# Designing a minibinder against a T5orf172 domain-containing protein

Target, a T5orf172 domain-containing protein from *Bradyrhizobium stylosanthis* (possibly one domain of it): MRQGMAHVYWFRLVTGEKIVGHKIGWAFDYRQRLRQFRAVSISALGGLQYQAHRFQALESARLAFKVEQGILRTFDQHRHRSNREVLTGIDTSQIETVWDRYIREVLFGRLPPRP

Starting binder, 84 residues: SDKKLMKNIDFVEFMEEYVDLVSPLSAKFNIIDMINIGIDILTKSGKDNSDKIRKLKDLLKKVKNDKNLDARKAYKEIISILES

Computed backbone of the complex, before any changes:
Amino acid sequence: MRQGMAHVYWFRLVTGEKIVGHKIGWAFDYRQRLRQFRAVSISALGGLQYQAHRFQALESARLAFKVEQGILRTFDQHRHRSNREVLTGIDTSQIETVWDRYIREVLFGRLPPRP
Amino acid sequence: SDKKLMKNIDFVEFMEEYVDLVSPLSAKFNIIDMINIGIDILTKSGKDNSDKIRKLKDLLKKVKNDKNLDARKAYKEIISILES
Repeated sequence: MRQGMAHVYWFRLVTGEKIVGHKIGWAFDYRQRLRQFRAVSISALGGLQYQAHRFQALESARLAFKVEQGILRTFDQHRHRSNREVLTGIDTSQIETVWDRYIREVLFGRLPPRP
Repeated sequence: SDKKLMKNIDFVEFMEEYVDLVSPLSAKFNIIDMINIGIDILTKSGKDNSDKIRKLKDLLKKVKNDKNLDARKAYKEIISILES
């Protein structure tokens, strides 16, 4: 199962109780990726935290990357200047609609995406 | 098995091509994860892959310590080791 499986993930970037950004990404295991980012964030910023919001297991890393890029491209005007995988100035609900659409298309579309 | 290895090689080649679409930190974490997966596949293959595993472990150490990692070169090195 873990071999050849990957996750598209959505982490929220939080300071205190405020969401300051949304990281859309992929990894072979989103929990390990969350640990990697938390380790760097804690040492560098002292207050910025990554919060796992959603993930979806998909059958290949190529598919997870395709979903990630599709979502980021949809919100290109919200992509952070310094980290193009982070969306800012946009609410969770706005992203959820697009996230749900991409996940639905990948899982239940007419043709499965190629690996 | 050989099928899993070939899928991993195909994906590494794909990521090398698209490295410009990935942030440097994400690319570094992807490289680390791909190396560890490669080591796991080779370890569980039932073949003697000690030389490839040693090379991947050496690359992993280099990647972890490289603050200015050339991600494209690292992806290419993973491919080279896996195909050797």

The binder meets the target mainly through its first two helices and the loop between them. From helix 1, Phe11 packs on the target's Trp26, Phe28 and Ala61, while Phe14 and Tyr18 reach the target's Phe65. From helix 2, Phe29 lies against the target's Arg33, Gln36, Phe37 and Val40, and Asp33 forms a salt bridge with the target's Arg33. Between the helices, the backbone of Ser23 hydrogen-bonds to the target's Glu85. The site is thus greasy and aromatic, with charged residues among the hydrophobic ones.

The structures are models, and the outcomes are computer estimates drawn from predicted interfaces; no binding has been measured.

## 1. Phe29Glu

The edit Phe29Glu, on helix 2, is strongly disfavored by the calculation, so the starting design remains the running best. Phe29 packs on the target's Arg33, Gln36, Phe37 and Val40. With Glu29 the model no longer settles on a trustworthy pose, so its new contacts are unknown. A likely reason is that a charged side chain is a poor match for Phe37 and Val40, even with Arg33 close by.

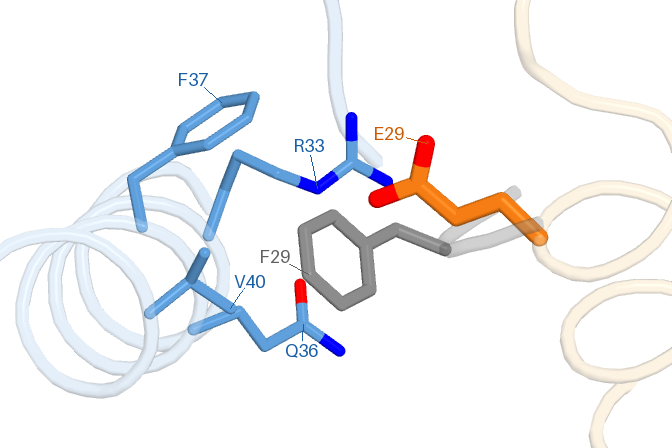
Phe29Glu laid onto the earlier design's pose, with the old side chain gray, the new one orange and the target's Arg33, Gln36, Phe37 and Val40 blue. The close-ups each come from a single predicted structure, whose polar contacts are dashed; a bond that most other predictions lack is treated as absent in the text.

## 2. Ser23Pro/Glu83Lys

This design pairs Ser23Pro, in the loop between helices 1 and 2, with Glu83Lys, on helix 4. It is far inferior by the score, and the running best stands. The backbone of Ser23 hydrogen-bonds to the target's Glu85, whereas Glu83 has no steady target contact. The pose is uncertain once both change. Proline lacks the backbone N–H of other residues, which may cost that hydrogen bond, but the pair can't be separated here.

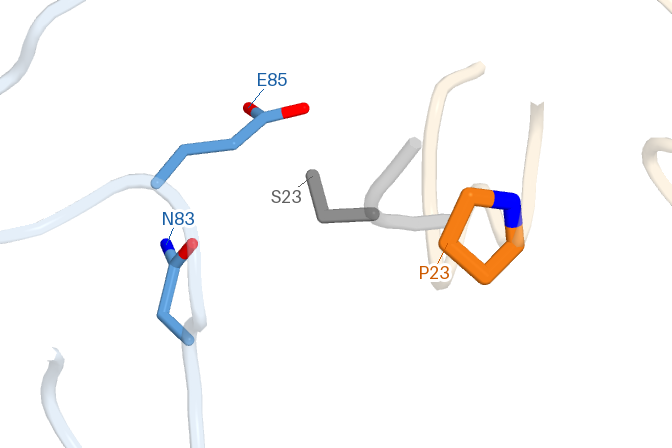
Ser23Pro laid onto the earlier design's pose, beside the target's Asn83 and Glu85.

## 3. Phe14Leu/Ser23Asn/Ser26His/Phe29Ile

Four edits arrive together: Phe14Leu on helix 1, Ser23Asn in the loop, and Ser26His and Phe29Ile on helix 2. The calculation disfavors the design by a wide margin, and nothing is carried forward. Phe14 packs on the target's Arg62 and Phe65, Ser26 hydrogen-bonds to Glu85, and Phe29 covers the patch around Phe37. No reliable pose shows what replaces these contacts. Two aromatic rings are lost at once, which plausibly weakens the packing, though no single edit can be blamed.

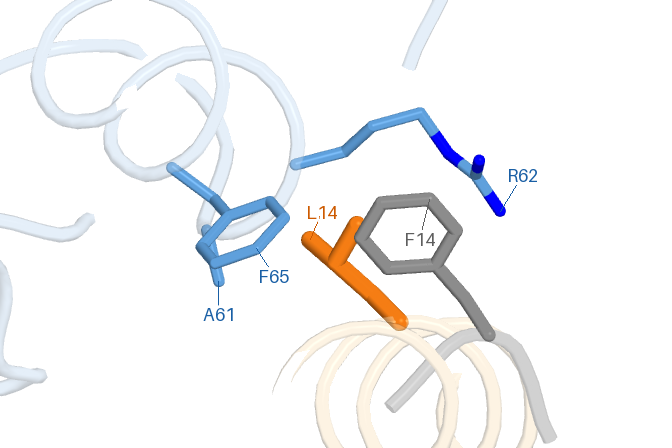
Phe14Leu laid onto the earlier design's pose, near the target's Ala61, Arg62 and Phe65.

## 4. Lys4Phe/Ser23Leu

Here Lys4Phe, near the start of helix 1, joins Ser23Leu in the loop. The design is far inferior by the score, leaving the running best unchanged. Lys4 packs on the target's Gln3, and Ser23 sits by Glu85. Both new side chains are hydrophobic, and the model can't place the binder with confidence. Leucine offers nothing polar to Glu85, which may matter, but the result belongs to the pair.

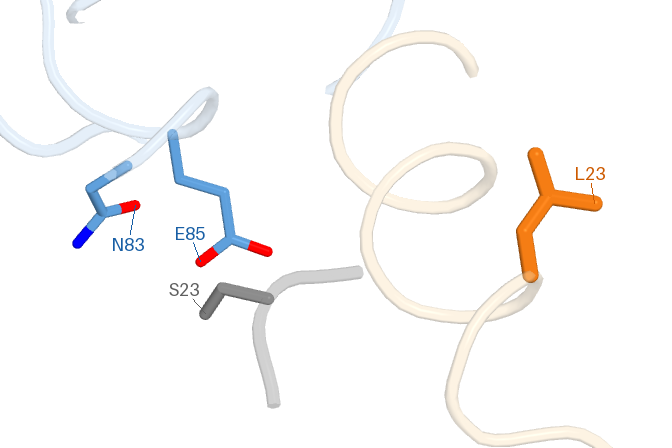
Ser23Leu laid onto the earlier design's pose, with the target's Asn83 and Glu85.

## 5. Lys4Gln/Met15Val/Asp33Thr/Ile37Leu

This design changes Lys4Gln and Met15Val on helix 1, and Asp33Thr and Ile37Leu on helix 2. It is strongly disfavored by the calculation and is set aside. Asp33 is the busiest of the four: it packs on the target's Phe28, hydrogen-bonds to Gln36 and pairs its charge with Arg33. Threonine is neutral and can't form that salt bridge, a plausible part of the loss. Ile37 also packs on Phe28, but with no dependable pose the four effects stay tangled.

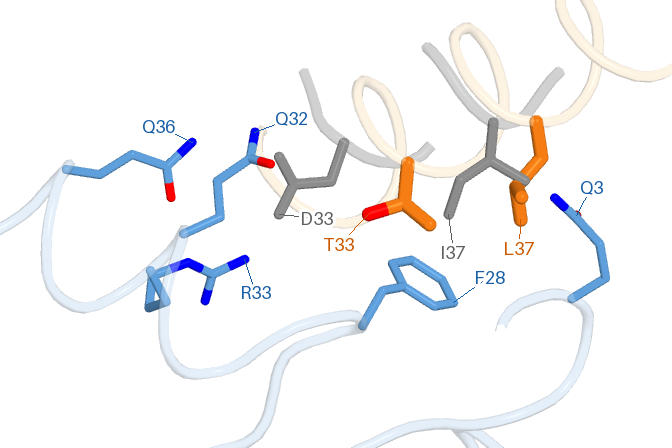
Asp33Thr and Ile37Leu laid onto the earlier design's pose, with the target's Gln3, Phe28, Gln32, Arg33 and Gln36.

## 6. Phe11Tyr/Met15Lys

Two helix 1 positions change, Phe11Tyr and Met15Lys. By the score the design is far inferior, so the running best holds. Phe11 packs on the target's Trp26, Phe28 and Ala61, a hydrophobic pocket; Met15 has no steady contact. The predicted pose becomes unreliable. Tyrosine keeps the ring but brings a hydroxyl that may sit poorly among such neighbors, while Lys15 adds a charge nearby. Which edit matters more is unresolved.

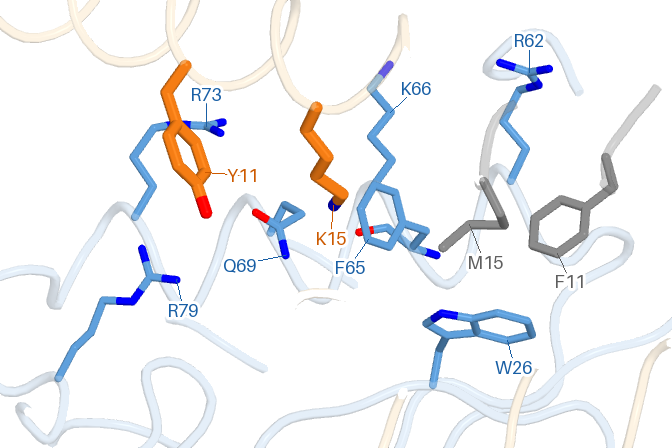
Phe11Tyr and Met15Lys laid onto the earlier design's pose, with target residues including Trp26, Arg62, Phe65 and Gln69.

## 7. Leu25Lys

A single edit, Leu25Lys at the start of helix 2, is heavily disfavored by the calculation and is not kept. Leu25 packs on the target's Phe37. With lysine there, the model offers no pose worth trusting. Since nothing else changes, the loss belongs to this position: a charged side chain is probably a poor substitute for a greasy one against Phe37.

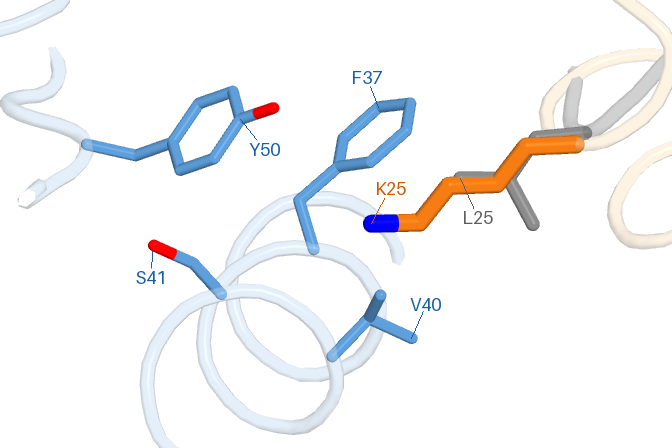
Leu25Lys laid onto the earlier design's pose, with the target's Phe37, Val40, Ser41 and Tyr50.

## 8. Ser23Lys

Ser23Lys changes the loop alone. The design is far inferior by the score, and the running best carries on. On charge alone, a lysine near the target's Glu85 might look attractive. Yet the original contact is a hydrogen bond from the backbone of Ser23, and the lysine variant yields no convincing pose. The contacts don't explain why the new side chain costs so much.

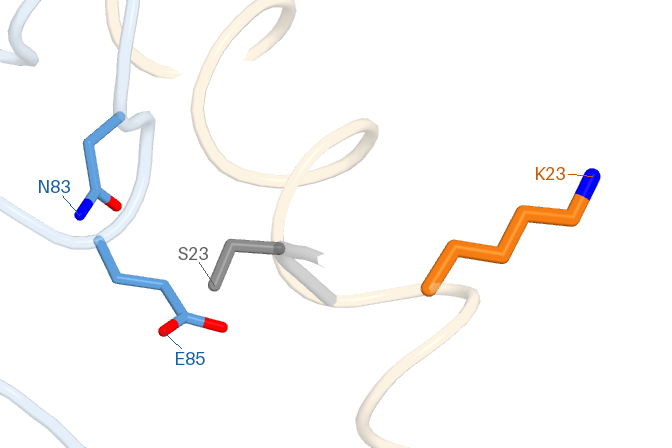
Ser23Lys laid onto the earlier design's pose, next to the target's Asn83 and Glu85.

## 9. Val22His/Asp33Tyr

Val22His in the loop is combined with Asp33Tyr on helix 2. The calculation disfavors this design strongly, and neither edit is retained. Val22 packs on the target's Phe65; Asp33 holds the salt bridge with Arg33 and a hydrogen bond to Gln36. The variant's placement is too uncertain to read. Tyrosine is larger and carries no negative charge for Arg33, a likely handicap, although His22 may contribute too.

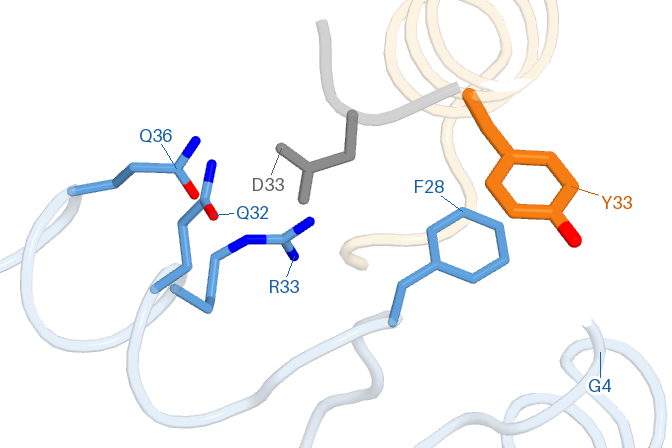
Asp33Tyr laid onto the earlier design's pose, with the target's Gly4, Phe28, Gln32, Arg33 and Gln36.

## 10. Phe29Tyr/Ile41Glu

Both edits are on helix 2: Phe29Tyr in the middle of the interface and Ile41Glu at its edge. The design is far superior by the score and becomes the running best. Tyr29 still packs on the target's Arg33, Gln36 and Phe37, gives up Val40, and its side chain gains a hydrogen bond to the backbone of Gln36. Residue 41 makes only slight contact with Gln3 before and after. Elsewhere, Leu21 now packs on Gln69 and Ser23 on Glu85. Tyrosine's mix of ring and hydroxyl plausibly suits this spot, but the gain belongs to the pair.

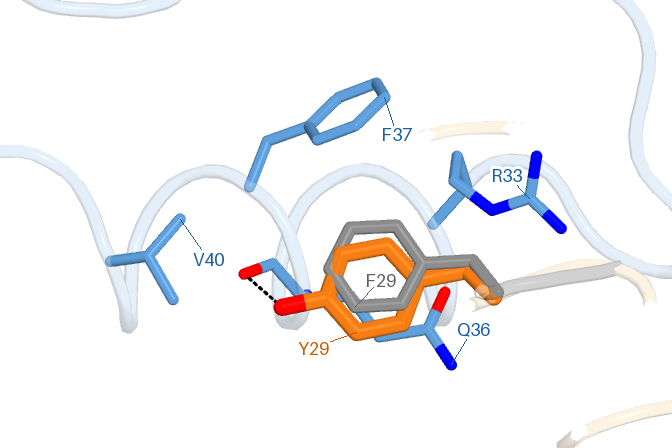
Phe29Tyr with the target's Arg33, Gln36, Phe37 and Val40.

## 11. Asp33Gly

Asp33Gly strips one side chain from helix 2. It is far inferior by the score, and the running best, with Tyr29 and Glu41, is kept. Asp33 provides packing on the target's Phe28, a hydrogen bond to Gln36 and the salt bridge with Arg33. Glycine has no side chain to supply any of these, which probably accounts for much of the loss; the model finds no firm pose for the variant. This time no other edit clouds the reading.

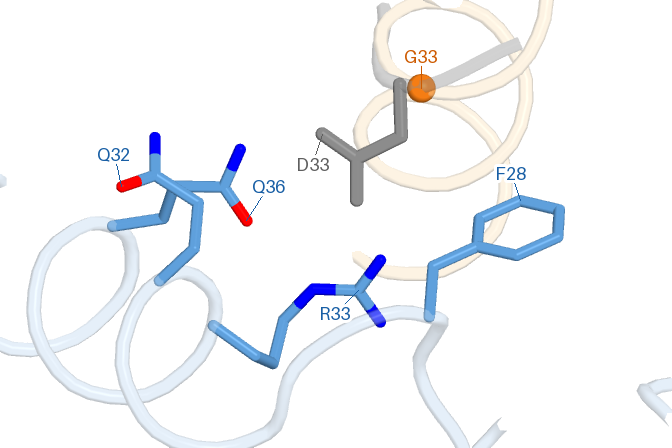
Asp33Gly laid onto the earlier design's pose, with the target's Phe28, Gln32, Arg33 and Gln36.

## 12. Met34Leu

Met34Leu, also on helix 2, is favored by the calculation, a plain gain, and is carried forward. Met34 packs on the target's Phe28, and Leu34 does the same, so the list of contacts hardly explains the improvement. One possibility is that leucine, being less flexible than methionine, gives up less freedom when it packs.

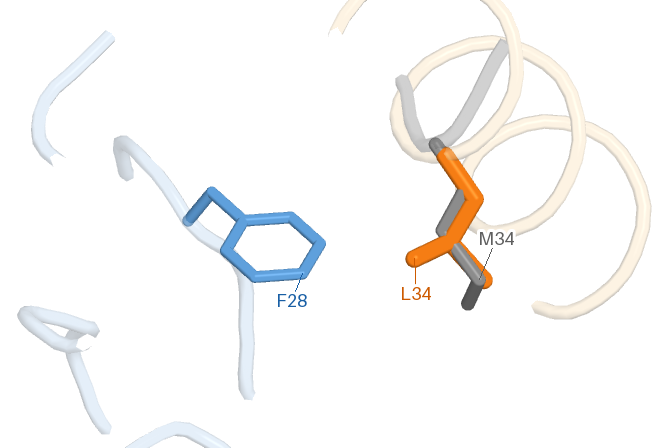
Met34Leu beside the target's Phe28.

## 13. Tyr18Gln/Asn30Trp

Tyr18Gln on helix 1 and Asn30Trp on helix 2 are tried together. The design is far inferior by the score, so the running best is unchanged. Tyr18 packs on the target's Phe65. Asn30 packs on Trp26 and hydrogen-bonds to Arg33. The model loses its grip on the pose. One edit removes an aromatic ring and the other puts a much bulkier side chain into an occupied spot; size may well be a problem at position 30, but the two aren't separated.

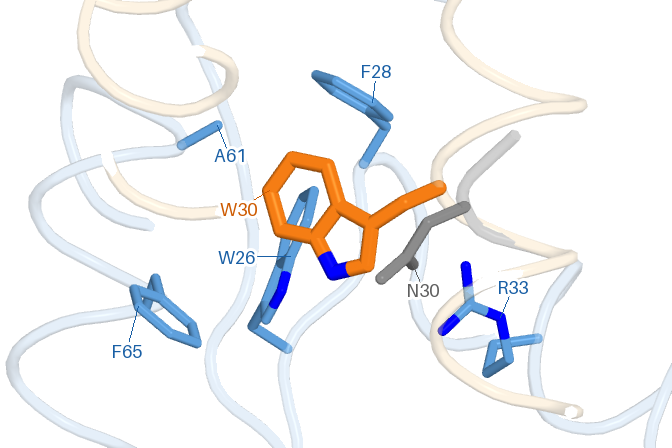
Asn30Trp laid onto the earlier design's pose, with the target's Trp26, Phe28, Arg33, Ala61 and Phe65.

## 14. Phe11Ser/Leu21Met

Phe11Ser and Leu21Met both fall on helix 1. The calculation strongly disfavors the design, and it goes no further. Phe11 now packs on the target's Trp26, Phe28, Ala61 and Arg62; Ser11 has no steady contact at all. Met21 keeps Leu21's packing on Phe65 and Gln69. The binder shifts, with Tyr18 moving onto Trp26 while Met15 leaves Trp26 and Val22 leaves Phe65. Serine is probably too small and polar to fill phenylalanine's place, though the edits remain a pair.

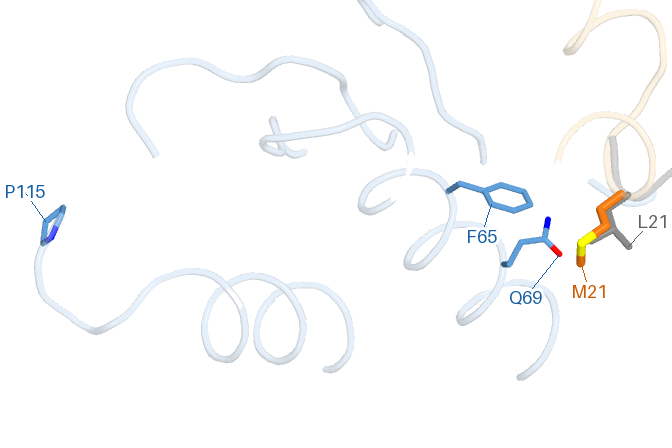
Leu21Met with the target's Phe65, Gln69 and Pro115.

## 15. Lys7Glu/Asn8Leu/Ser23Pro/Tyr29Phe

Four edits come as a set: Lys7Glu and Asn8Leu on helix 1, Ser23Pro in the loop, and Tyr29Phe on helix 2. The design is superior by the score, a plain gain, and becomes the running best. Leu8 packs on the target's Gln3, where Asn8 hydrogen-bonded to it, and Glu7 just grazes the same residue. Pro23 gives up the hydrogen bonds to Glu85 but packs on Asn83 and Glu85. Phe29 recovers Val40 and loses the hydrogen bond to Gln36's backbone. More hydrophobic packing may outweigh the lost hydrogen bonds, but the credit is shared.

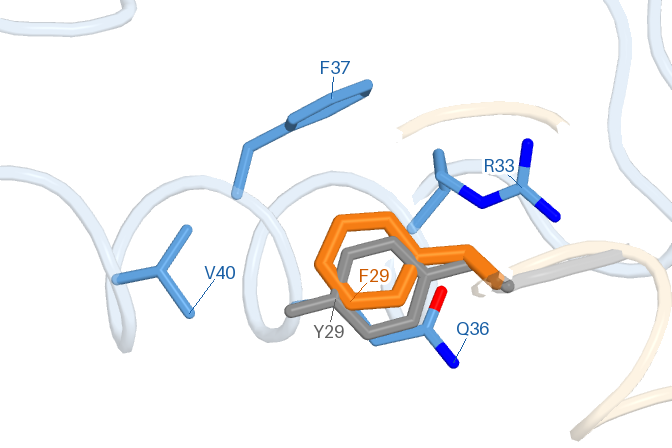
Tyr29Phe with the target's Arg33, Gln36, Phe37 and Val40.

## 16. Leu21Ser

Leu21Ser, alone on helix 1, is neither favored nor disfavored by the calculation: it comes out about level, and the running best keeps Leu21. Leu21 packs on the target's Phe65 and Gln69, while Ser21 only brushes Gln69. Losing this packing costs little in the prediction, perhaps because Phe14, Tyr18 and Val22 also cover Phe65.

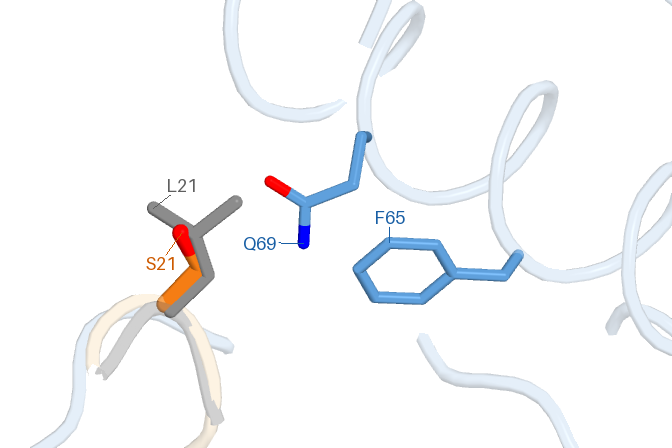
Leu21Ser with the target's Phe65 and Gln69.

## 17. Met15Ala/Ser26Ala/Phe29Met/Ile37Pro

This design combines Met15Ala on helix 1 with Ser26Ala, Phe29Met and Ile37Pro on helix 2. It is far inferior by the score and is dropped. At stake are Met15's packing on the target's Trp26, Ser26's hydrogen bond to Glu85, Phe29's broad packing around Phe37, and Ile37's contact with Phe28. The resulting pose can't be relied on. Proline tends to disrupt helices, so Ile37Pro is a natural suspect, but the set doesn't isolate it.

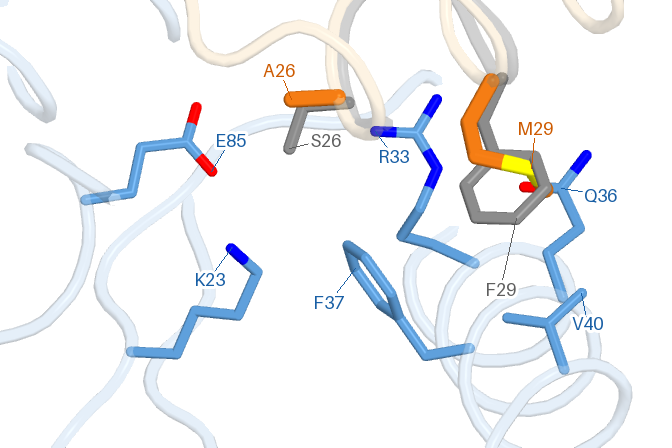
Phe29Met and Ser26Ala laid onto the earlier design's pose, with the target's Lys23, Arg33, Gln36, Phe37, Val40 and Glu85.

## 18. Asp10Glu/Phe11Tyr/Leu25Gln/Phe29Leu

Asp10Glu and Phe11Tyr on helix 1 join Leu25Gln and Phe29Leu on helix 2. The calculation disfavors the design by a large margin, and the running best stays in place. Tyr11 keeps the target's Ala61 and picks up Met1, but leaves Trp26, Phe28 and Arg62. Gln25 still packs on Phe37 and adds hydrogen bonds to Lys23 and Asn83. Leu29 loses Val40, and contacts from Leu21, Val22 and Asn30 also disappear. The new polar contacts probably don't repay the lost packing, though no one edit can be singled out.

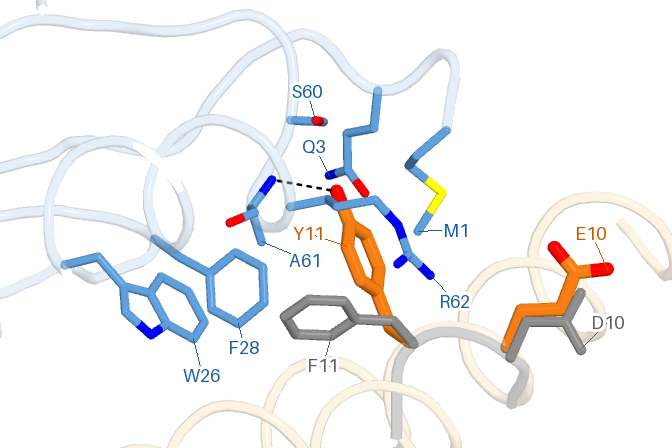
Phe11Tyr and Asp10Glu with target residues including Met1, Trp26, Phe28, Ala61 and Arg62.

## The final design

The best design overall is the one from the fifteenth trial, predicted to be far superior to the start. It differs from it by Lys7Glu, Asn8Leu, Ser23Pro, Met34Leu and Ile41Glu; position 29 is phenylalanine again.

Final binder: SDKKLMELIDFVEFMEEYVDLVPPLSAKFNIIDLINIGIDELTKSGKDNSDKIRKLKDLLKKVKNDKNLDARKAYKEIISILES

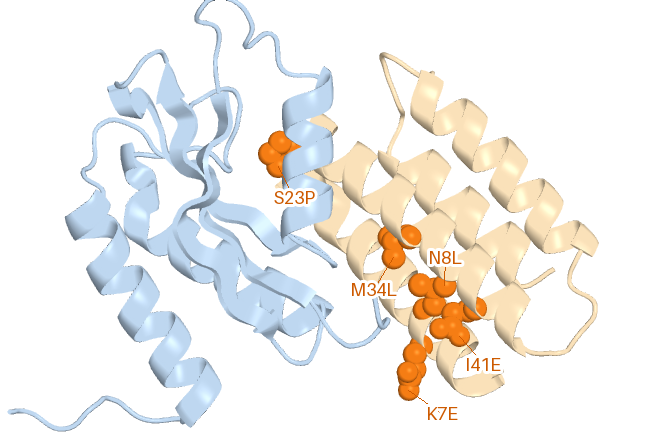
The whole final complex, with the target pale blue, the binder pale orange and the side chains that differ from the start shown as orange spheres.

## What this target wants from a binder

The predictions favor an aromatic side chain at binder position 29, against the target's Arg33, Gln36, Phe37 and Val40. Phenylalanine and tyrosine both appear in favored designs; glutamate alone is strongly disfavored, and isoleucine, methionine and leucine fail only in company. Position 11 seems to want phenylalanine against Trp26, Phe28 and Ala61, since designs with tyrosine or serine there fare badly, though always alongside other edits.

Position 33 calls for aspartate facing the target's Arg33 and Gln36: glycine alone is heavily disfavored, and threonine and tyrosine do no better in combination. Position 25 needs a hydrophobic side chain against Phe37, and lysine is to be avoided. At position 34, leucine is preferred to methionine against Phe28. Position 21 is forgiving, as serine roughly matches leucine.

The loop at position 23 is harder to read. Lysine alone is strongly disfavored, while proline appears in one failing design and one favored design, so its value may depend on its companions. The same caution applies to Glu7, Leu8 and Glu41, which entered only in groups. Overall, the predictions favor keeping the aromatic and hydrophobic packing, preserving the charge pair with Arg33, and avoiding charged side chains where the target offers Phe37.